Mutations in a minibinder designed against the lactose phosphotransferase system repressor

The target was the lactose phosphotransferase system repressor from Lactobacillus.

Target sequence: MYKDSRLQQIMNILNSVGKIKTSELATKIYVSQSTLRRDLVLLEKQNMISRKFGYVSLLGKANLEFPYSVREQENVKGKKYICEKAASFITNNMAVFLDSSSTTSFIPDYLFRKNKLVFITNGLLHAYKLSKLENVTLYTLGGHNPRSFGGTVGSDTIAQINNYNTNLAIVSFGSLLNDSVYITDKEQANFRLAMIANAKESLLLMDSSKFEQSDFIKASTLKIFKAIISDKKPPKDTIKYCNKHDIELIW

Starting binder sequence: MKKRENPNESLYDPAEFLELMEFAFENGGSASGFLRFMLALDRELPEPPSLEAAKELILEYIRQ

Modelled complex:
């Protein structure tokens, strides 16, 4: 197969599917993974594709989200740091909304010195971890479960959220650009905004790989958050906005 | 056979949990049914079944 013909074949597949595992792509075009890797380096340098943890996608496909199992394994060290810092905002006797994001999934690992906590979550992994904690009373939120989300969503989920009044909501979003947070899916935005609306205060946990990006749904400005916690220094414009609006930044 | 040293530890690590979750949903399982099943396994067993054995148990649960 000529190299130019092979590069064209790669782009035709990506135009059709949006994103694909590198190993699956190698199989589809009958090349070794080392040959494919070299081809992908060329396409990436030309700003035609993005590569992330074994996936290849068209550059500019912001409305596509990686599966939850992939996102859970991404930047685990950073997400653990973020969740450890966020746990300092949780004090005894609090009720807390916890979303279903991979970034917040490590919160349960950092609750060991707290007492009489109540958690309300729509995240399946989150609920599984929280259920083992003797210091936590757990409420799980029902709804339908799209395969890629790792949690429940929908109007029934929001109706349940509206029955609670919490001290804190701990959420993440898909991306952050300047003064706003974004996510790929309207139902994902809606339940997070409902949690925020029914909590006295809200924390945004943002993995630094999500900075300076946007998605299809513009969910909110940052002014709704008490604090933003990340594993690296946020961009300059985000810092300026947070300082202006008295939003605490932790990194 | 892997045995839990701390009874408060989950039987499955996050990657294993997510693999079983995806399997259950592909076979028609509900979120609430899957979570209830996994919590029951954690409560009742001192050590995890293999992922293959757990998948068989999931199929039996779903078919009921």
């Amino acid at each position: 197969m000529y190299k130019d013909s092979r590069l064209q074949q790669i782009m035709n597949i990506l135009n059709s599917v949006g994103k694909i595992k590198t190993s699956e792509l190698a199989t589809k075009i009958y090349v070794s993974q080392s040959t494919l890797r070299r081809d992908l380096v060329l396409l990436e340098k030309q700003n035609m594709i993005s590569r992330k943890f074994g996936y290849v996608s068209l550059l500019g496909k912001a409305n596509l989200e990686f599966p939850y199992s992939v996102r859970e394994q991404e930047n685990v060290k950073g997400k653990k740091y973020i969740c450890e810092k966020a746990a300092s905002f949780i004090t005894n006797n609090m009720a807390v909304f916890l979303d279903s994001s991979s970034t917040t999934s490590f919160i349960p690992d950092y609750l060991f010195r707290k007492n009489k906590l109540v958690f309300i979550t729509n995240g399946l992994l989150h609920a599984y971890k929280l259920s083992k904690l003797e210091n936590v009373t757990l409420y799980t939120l029902g709804g339908h479960n799209p395969r890629s989300f790792g949690g429940t969503v929908g109007s029934d989920t929001i109706a349940q959220i509206n029955n609670y009044n919490t001290n804190l909501a701990i959420v993440s979003f898909g991306s952050l650009l300047n003064d706003s947070v974004y996510i790929t899916d309207k139902e994902q935005a809606n339940f997070r905004l409902a949690m925020i609306a029914n909590a006295k205060e809200s924390l945004l946990l943002m993995d630094s790989s999500k900075f300076e990006q946007s998605d299809f749904i513009k969910a909110s400005t940052l002014k709704i958050f008490k604090a933003i916690i990340s594993d690296k220094k946020p961009p300059k414009d985000t810092i300026k906005y947070c300082n202006k609006h008295d939003i605490e930044l932790i990194w | 056979m892997k045995k839990r040293e701390n009874p408060n530890e989950s039987l499955y690590d996050p990657a294993e949990f997510l693999e079983l979750m995806e399997f259950a949903f592909e076979n028609g399982g509900s979120a609430s049914g899957f979570l209830r099943f996994m919590l029951a396994l954690d409560r009742e067993l001192p050590e995890p079944p293999s992922l293959e054995a757990a998948k068989e148990l999931i199929l039996e649960y779903i078919r009921q």

Every structure and binding outcome described here was computed, and none was measured.

The L11R mutation was predicted to hurt binding relative to the starting design. Leu11, in a binder loop, had formed a backbone hydrogen bond with target Tyr128, whereas the mutant could not be placed reliably on the target. A backbone bond does not by itself explain a side-chain preference, but the long, charged arginine may have unsettled the loop. The starting design was retained.

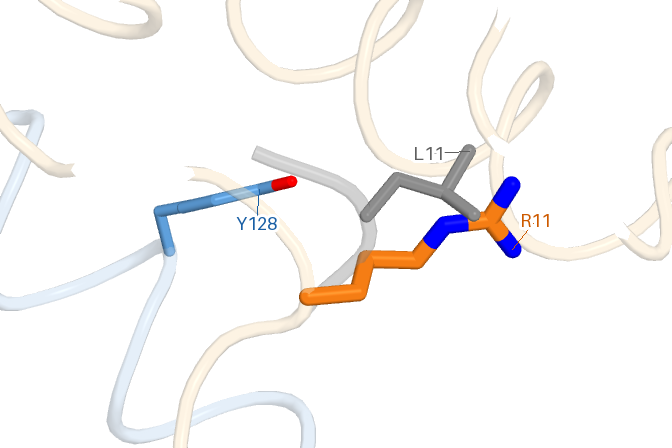
L11R near target Tyr128, with the mutant laid onto the earlier design's pose, the old side chain in gray, the new one in orange and the target in blue. Dashes in these pictures mark polar contacts in a single prediction; the discussion ignores those that don't recur across predictions.

The P14D/A54V mutant was set against the starting design, and its predicted binding was far superior. Pro14, in binder helix 1, had rested against target Leu125. Asp14 kept that contact, formed a salt bridge with target Lys129 and also touched target Glu72, despite their like charges. Binder position 54, in helix 3, made no consistent target contact as either alanine or valine. The salt bridge was a plausible source of the gain, although neither mutation was tested alone. Both were carried forward.

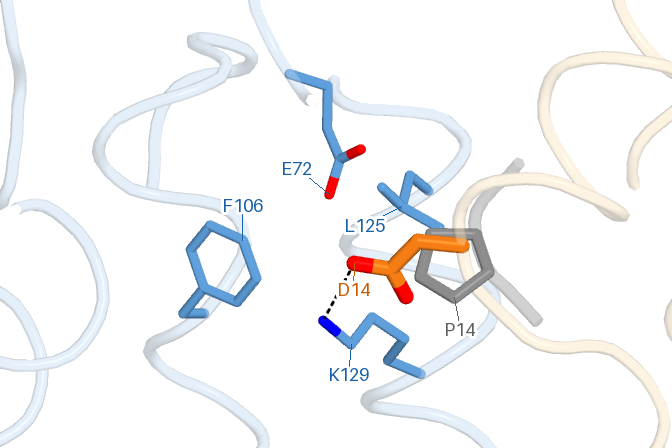
P14D with target Glu72, Phe106, Leu125 and Lys129.

With E9K swapped in, the binder was predicted to bind about as well as the best design so far. This loop position only grazed target Lys132 before and after the charge reversal, which suggested that its charge mattered little. The mutation was not kept.

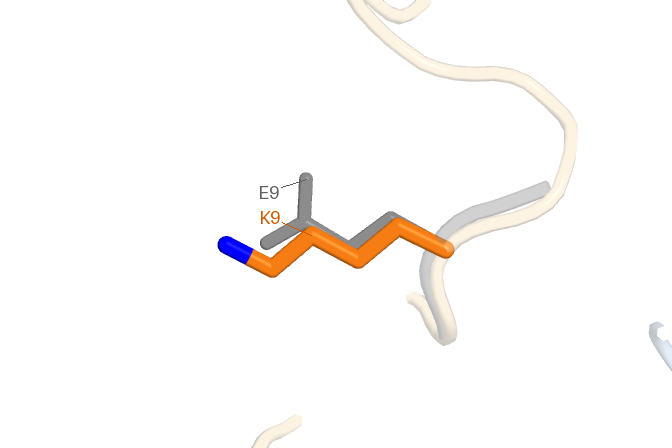
E9K, with no target residue close enough to be drawn.

S10L appeared to help binding in the predictions. Ser10, in the binder loop, had lain against target Tyr128 alone, while Leu10 also reached target Lys129 and Lys132. Lysine carries a long hydrocarbon stem beneath its charged tip, so these residues and the tyrosine ring probably offered a nonpolar surface that leucine covered better than serine. This mutant became the best design so far.

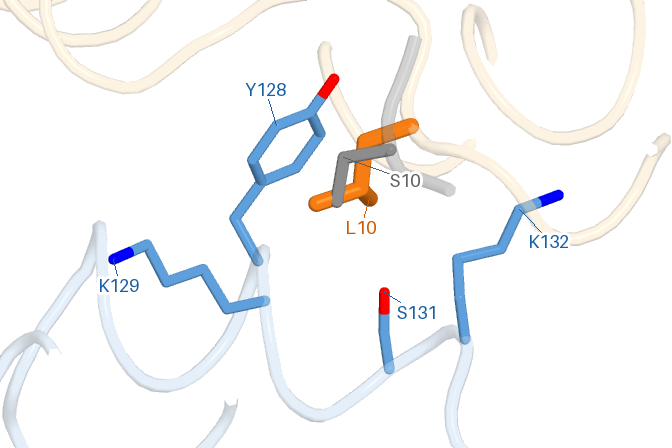
S10L with target Tyr128, Lys129, Ser131 and Lys132.

Compared with the best design so far, the E22R mutant had inferior computed binding. Glu22, in binder helix 1, had formed a hydrogen bond with target Ser69, but Arg22 found no lasting partner. The contacts of binder Asp14 with target Glu72 and of binder Leu18 with target Ser69 also disappeared. A carboxylate can accept a hydrogen bond from serine as an arginine side chain cannot, and that bond may have held this side of the helix in place. Glu22 was retained.

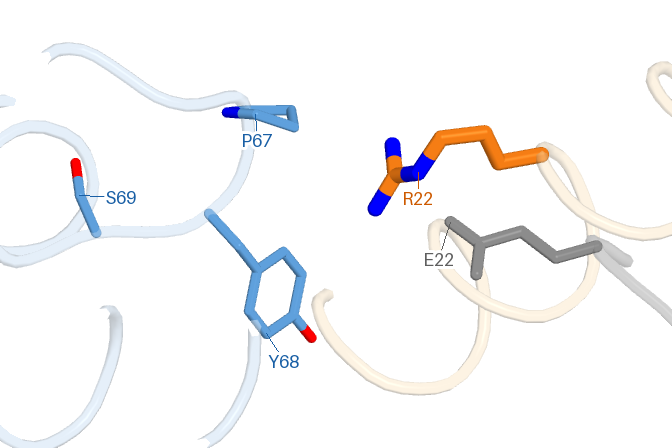
E22R with target Pro67, Tyr68 and Ser69.

Introducing E5K left the modelled binding about the same as that of the best design so far. Neither glutamate nor lysine at this binder loop position had a persistent contact with the target, consistent with the neutral result. The mutation was not adopted.

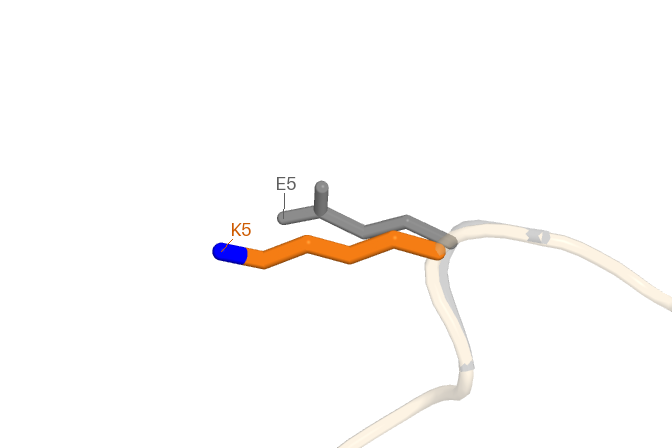
E5K, with no target residue near enough to be shown.

Together, A15S and M38K were predicted to hurt binding severely. Binder position 15, in helix 1, only brushed target Gln73 with either side chain. Met38, in binder helix 2, had leaned on target Tyr128, and Lys38 kept that contact while adding a hydrogen bond to it. However, binder Pro7 lost its backbone hydrogen bond to target Lys132, binder Arg4 no longer lay near that like-charged residue, and binder Leu10 lost contact with Tyr128. A new charge beside the tyrosine may have displaced the loop, though the two mutations were not separated. Both were discarded.

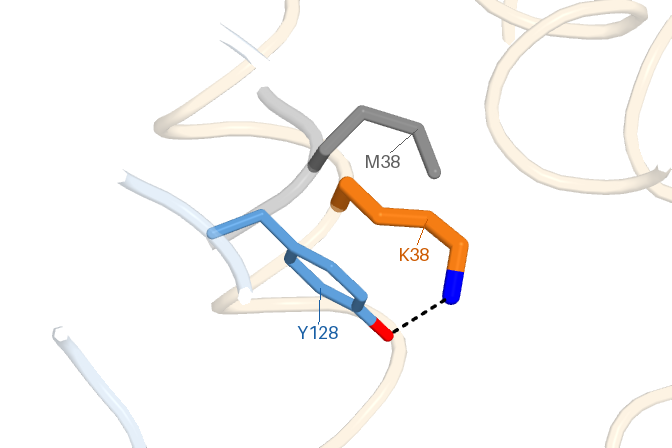
M38K with target Tyr128.

The L11Y/L18F mutant was set against the best design so far, and its predicted binding was far inferior. Leu18, in binder helix 1, had nestled against target Tyr68, Ser69, Glu72 and Leu125, whereas Phe18 met only Tyr68 and Ser69. In the binder loop, Tyr11 merely skimmed target Tyr128, without the backbone hydrogen bond that Leu11 had made. The backbone bonds from binder Pro7 to target Lys132 and from binder Tyr12 to Tyr128 were lost as well. Either aromatic ring, or both, may have been too bulky for its site, and neither was kept.

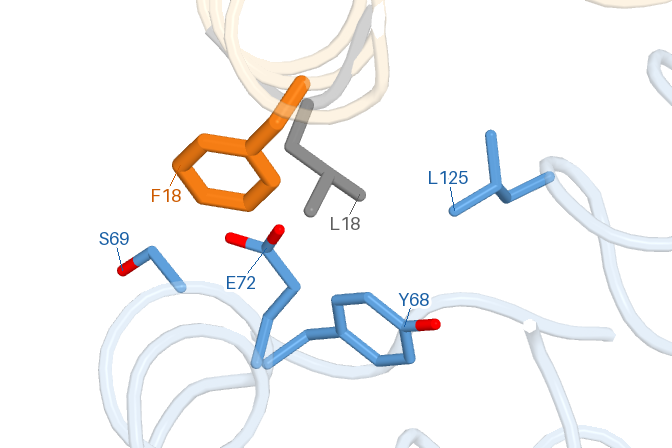
L18F with target Tyr68, Ser69, Glu72 and Leu125.

Swapping in D42E gave a stronger predicted binder. Asp42, in binder helix 2, had touched and hydrogen-bonded to target Tyr128, and had lain against target Lys132 in a salt bridge. Glu42 preserved the interactions with Tyr128 but gave up those with Lys132, and binder Leu35 also lost contact with Tyr128. These changes did not readily explain the gain, although the longer side chain may have met the tyrosine with better geometry. The mutant became the best design so far.

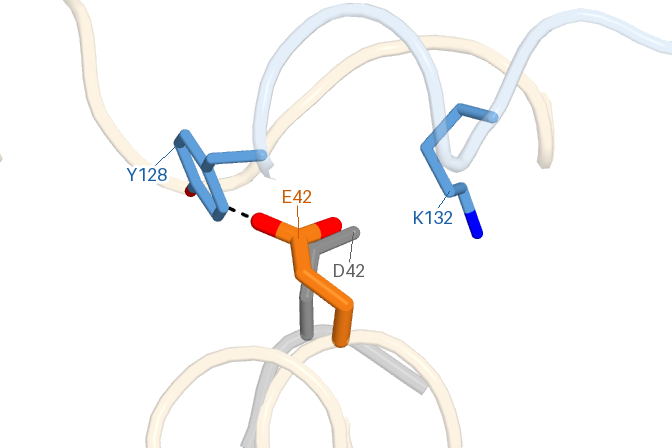
D42E with target Tyr128 and Lys132.

F17Y appeared to hurt binding greatly in the predictions. Phe17, in binder helix 1, had sat against target Leu124, Leu125 and Tyr128, and with Tyr17 no dependable binding arrangement emerged. Tyrosine adds only a hydroxyl group, so this largely nonpolar patch probably lacked either the room or a hydrogen-bonding partner for it. Phe17 was retained.

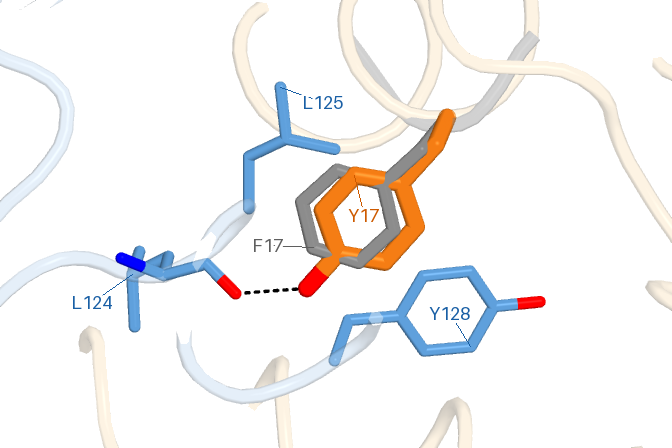
F17Y with target Leu124, Leu125 and Tyr128.

Against the best design so far, the D14M mutant showed far inferior computed binding. Met14 still touched target Glu72 and Leu125 and newly reached target Phe106, but the salt bridge to target Lys129 was gone, and binder Leu18 lost contact with Leu125. Because this mutation came alone, it supported the inference that aspartate had contributed to the earlier gain over proline. Pairing with Lys129 seemed to be worth more here than added nonpolar surface, and Asp14 stayed.

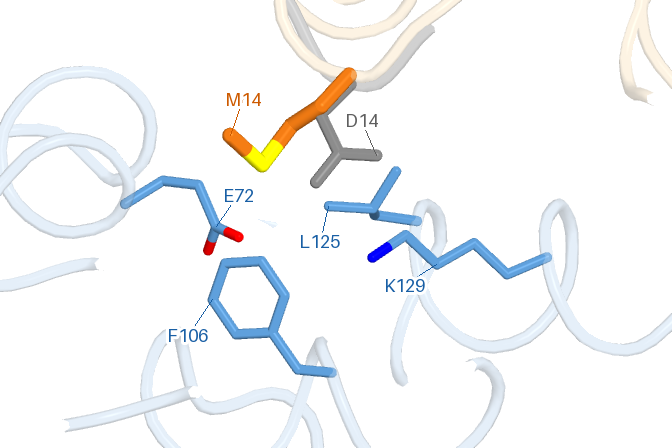
D14M with target Glu72, Phe106, Leu125 and Lys129.

With L57R in place, the binder was expected to bind much like the best design so far. Position 57, in binder helix 3, did not consistently engage the target with either side chain, which probably explained its tolerance of so large a chemical change. The mutation was not carried forward.

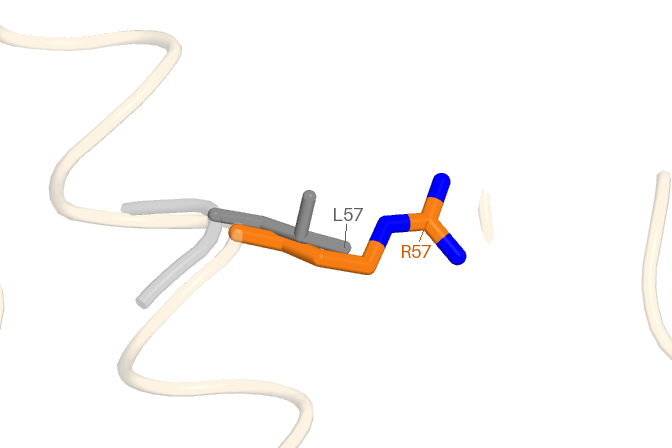
L57R, with no target residue within drawing range.

The combination of L11M and E42K was predicted to weaken binding sharply. Binder Leu11 by then only grazed target Tyr128, and Met11 did the same. In helix 2, Lys42 lost the hydrogen bond and close contact that Glu42 had made with Tyr128, and binder Arg4 again left the vicinity of target Lys132. The contacts pointed to position 42, where a positive charge may also have been repelled by Lys132, but a contribution from L11M could not be excluded. Neither mutation was kept.

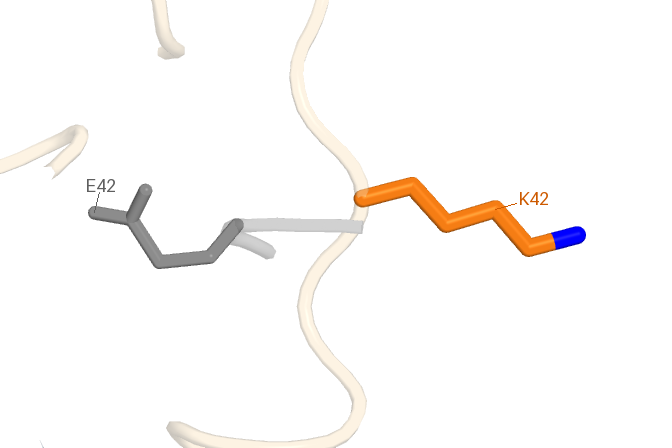
E42K, with the old binder laid onto the new pose and no target residue close enough to be drawn.

When the Y12W/L39H mutant was compared with the best design so far, its modelled binding was far poorer. In the binder loop, Trp12 kept the backbone hydrogen bond to target Tyr128 and also settled against that residue. In helix 2, His39 exchanged the contact of Leu39 with Tyr128 for a hydrogen bond to target Ser131. Binder Leu35 parted from target Ala127 and Thr140, and binder Met38 from Tyr128. The new interactions apparently did not offset the looser fit of helix 2, which either mutation could have caused. Both were rejected.

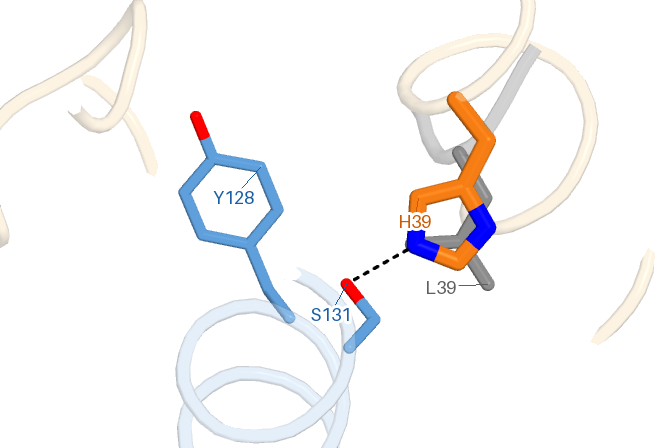
L39H with target Tyr128 and Ser131.

Introducing P7G and F17L produced a far weaker predicted binder. Binder Pro7 had made a backbone hydrogen bond from the loop to target Lys132, and binder Phe17 had covered target Leu124, Leu125 and Tyr128. The mutant's position on the target was too uncertain for new contacts to be assigned. Glycine may have made the loop too flexible, and leucine may have underfilled the site of the phenyl ring, but their effects could not be distinguished. Neither was adopted.

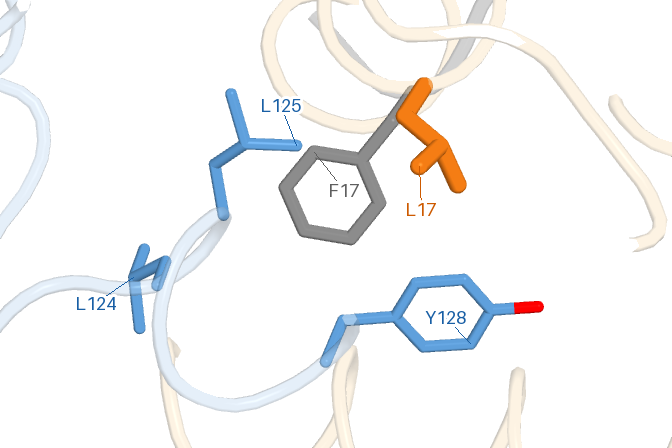
F17L with target Leu124, Leu125 and Tyr128.

The best design overall carried S10L, P14D, D42E and A54V. Its predicted binding was far better than that of the starting design, and its interface was modelled with confidence.

Final binder sequence: MKKRENPNELLYDDAEFLELMEFAFENGGSASGFLRFMLALERELPEPPSLEAVKELILEYIRQ

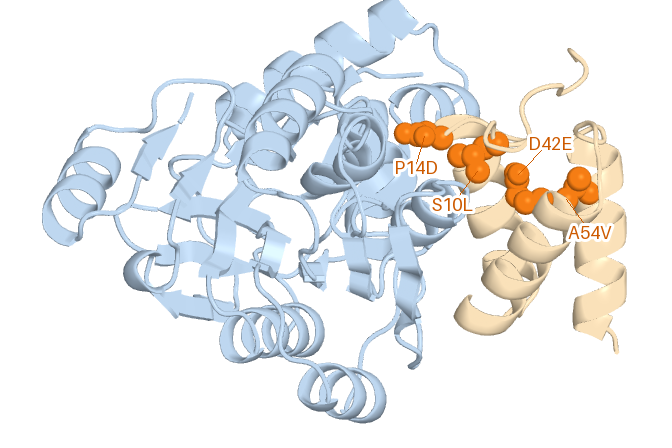
The whole final complex, with the target in pale blue, the binder in pale orange and the side chains that differ from the start as orange spheres.

Overall, the predictions favored a binder that covered target Leu124, Leu125 and Tyr128 with nonpolar side chains and placed acidic ones around that patch. The preferred binder residues were phenylalanine at position 17, leucine at 10 against target Tyr128, Lys129 and Lys132, aspartate at 14 paired with target Lys129, glutamate at 22 bonded to target Ser69, and glutamate at 42 bonded to Tyr128. Binder Leu18, Met38 and Leu39 supplied further nonpolar contact, and Pro7 and Tyr12 attached the loop through backbone hydrogen bonds, although these were varied only in double mutants. Binder Met21, Phe25, Ala31 and Leu35 surrounded target Leu124 and were never varied.

The predictions disfavored a hydroxyl on the ring at binder position 17, methionine at 14, and arginine at 11 or 22. With less certainty about the mutation responsible, they also disfavored lysine at 38 or 42, histidine at 39, larger aromatic residues at 11, 12 or 18, glycine at 7 and leucine at 17. Charge changes at binder positions 5, 9 and 57, at or beyond the edge of the interface, made little predicted difference.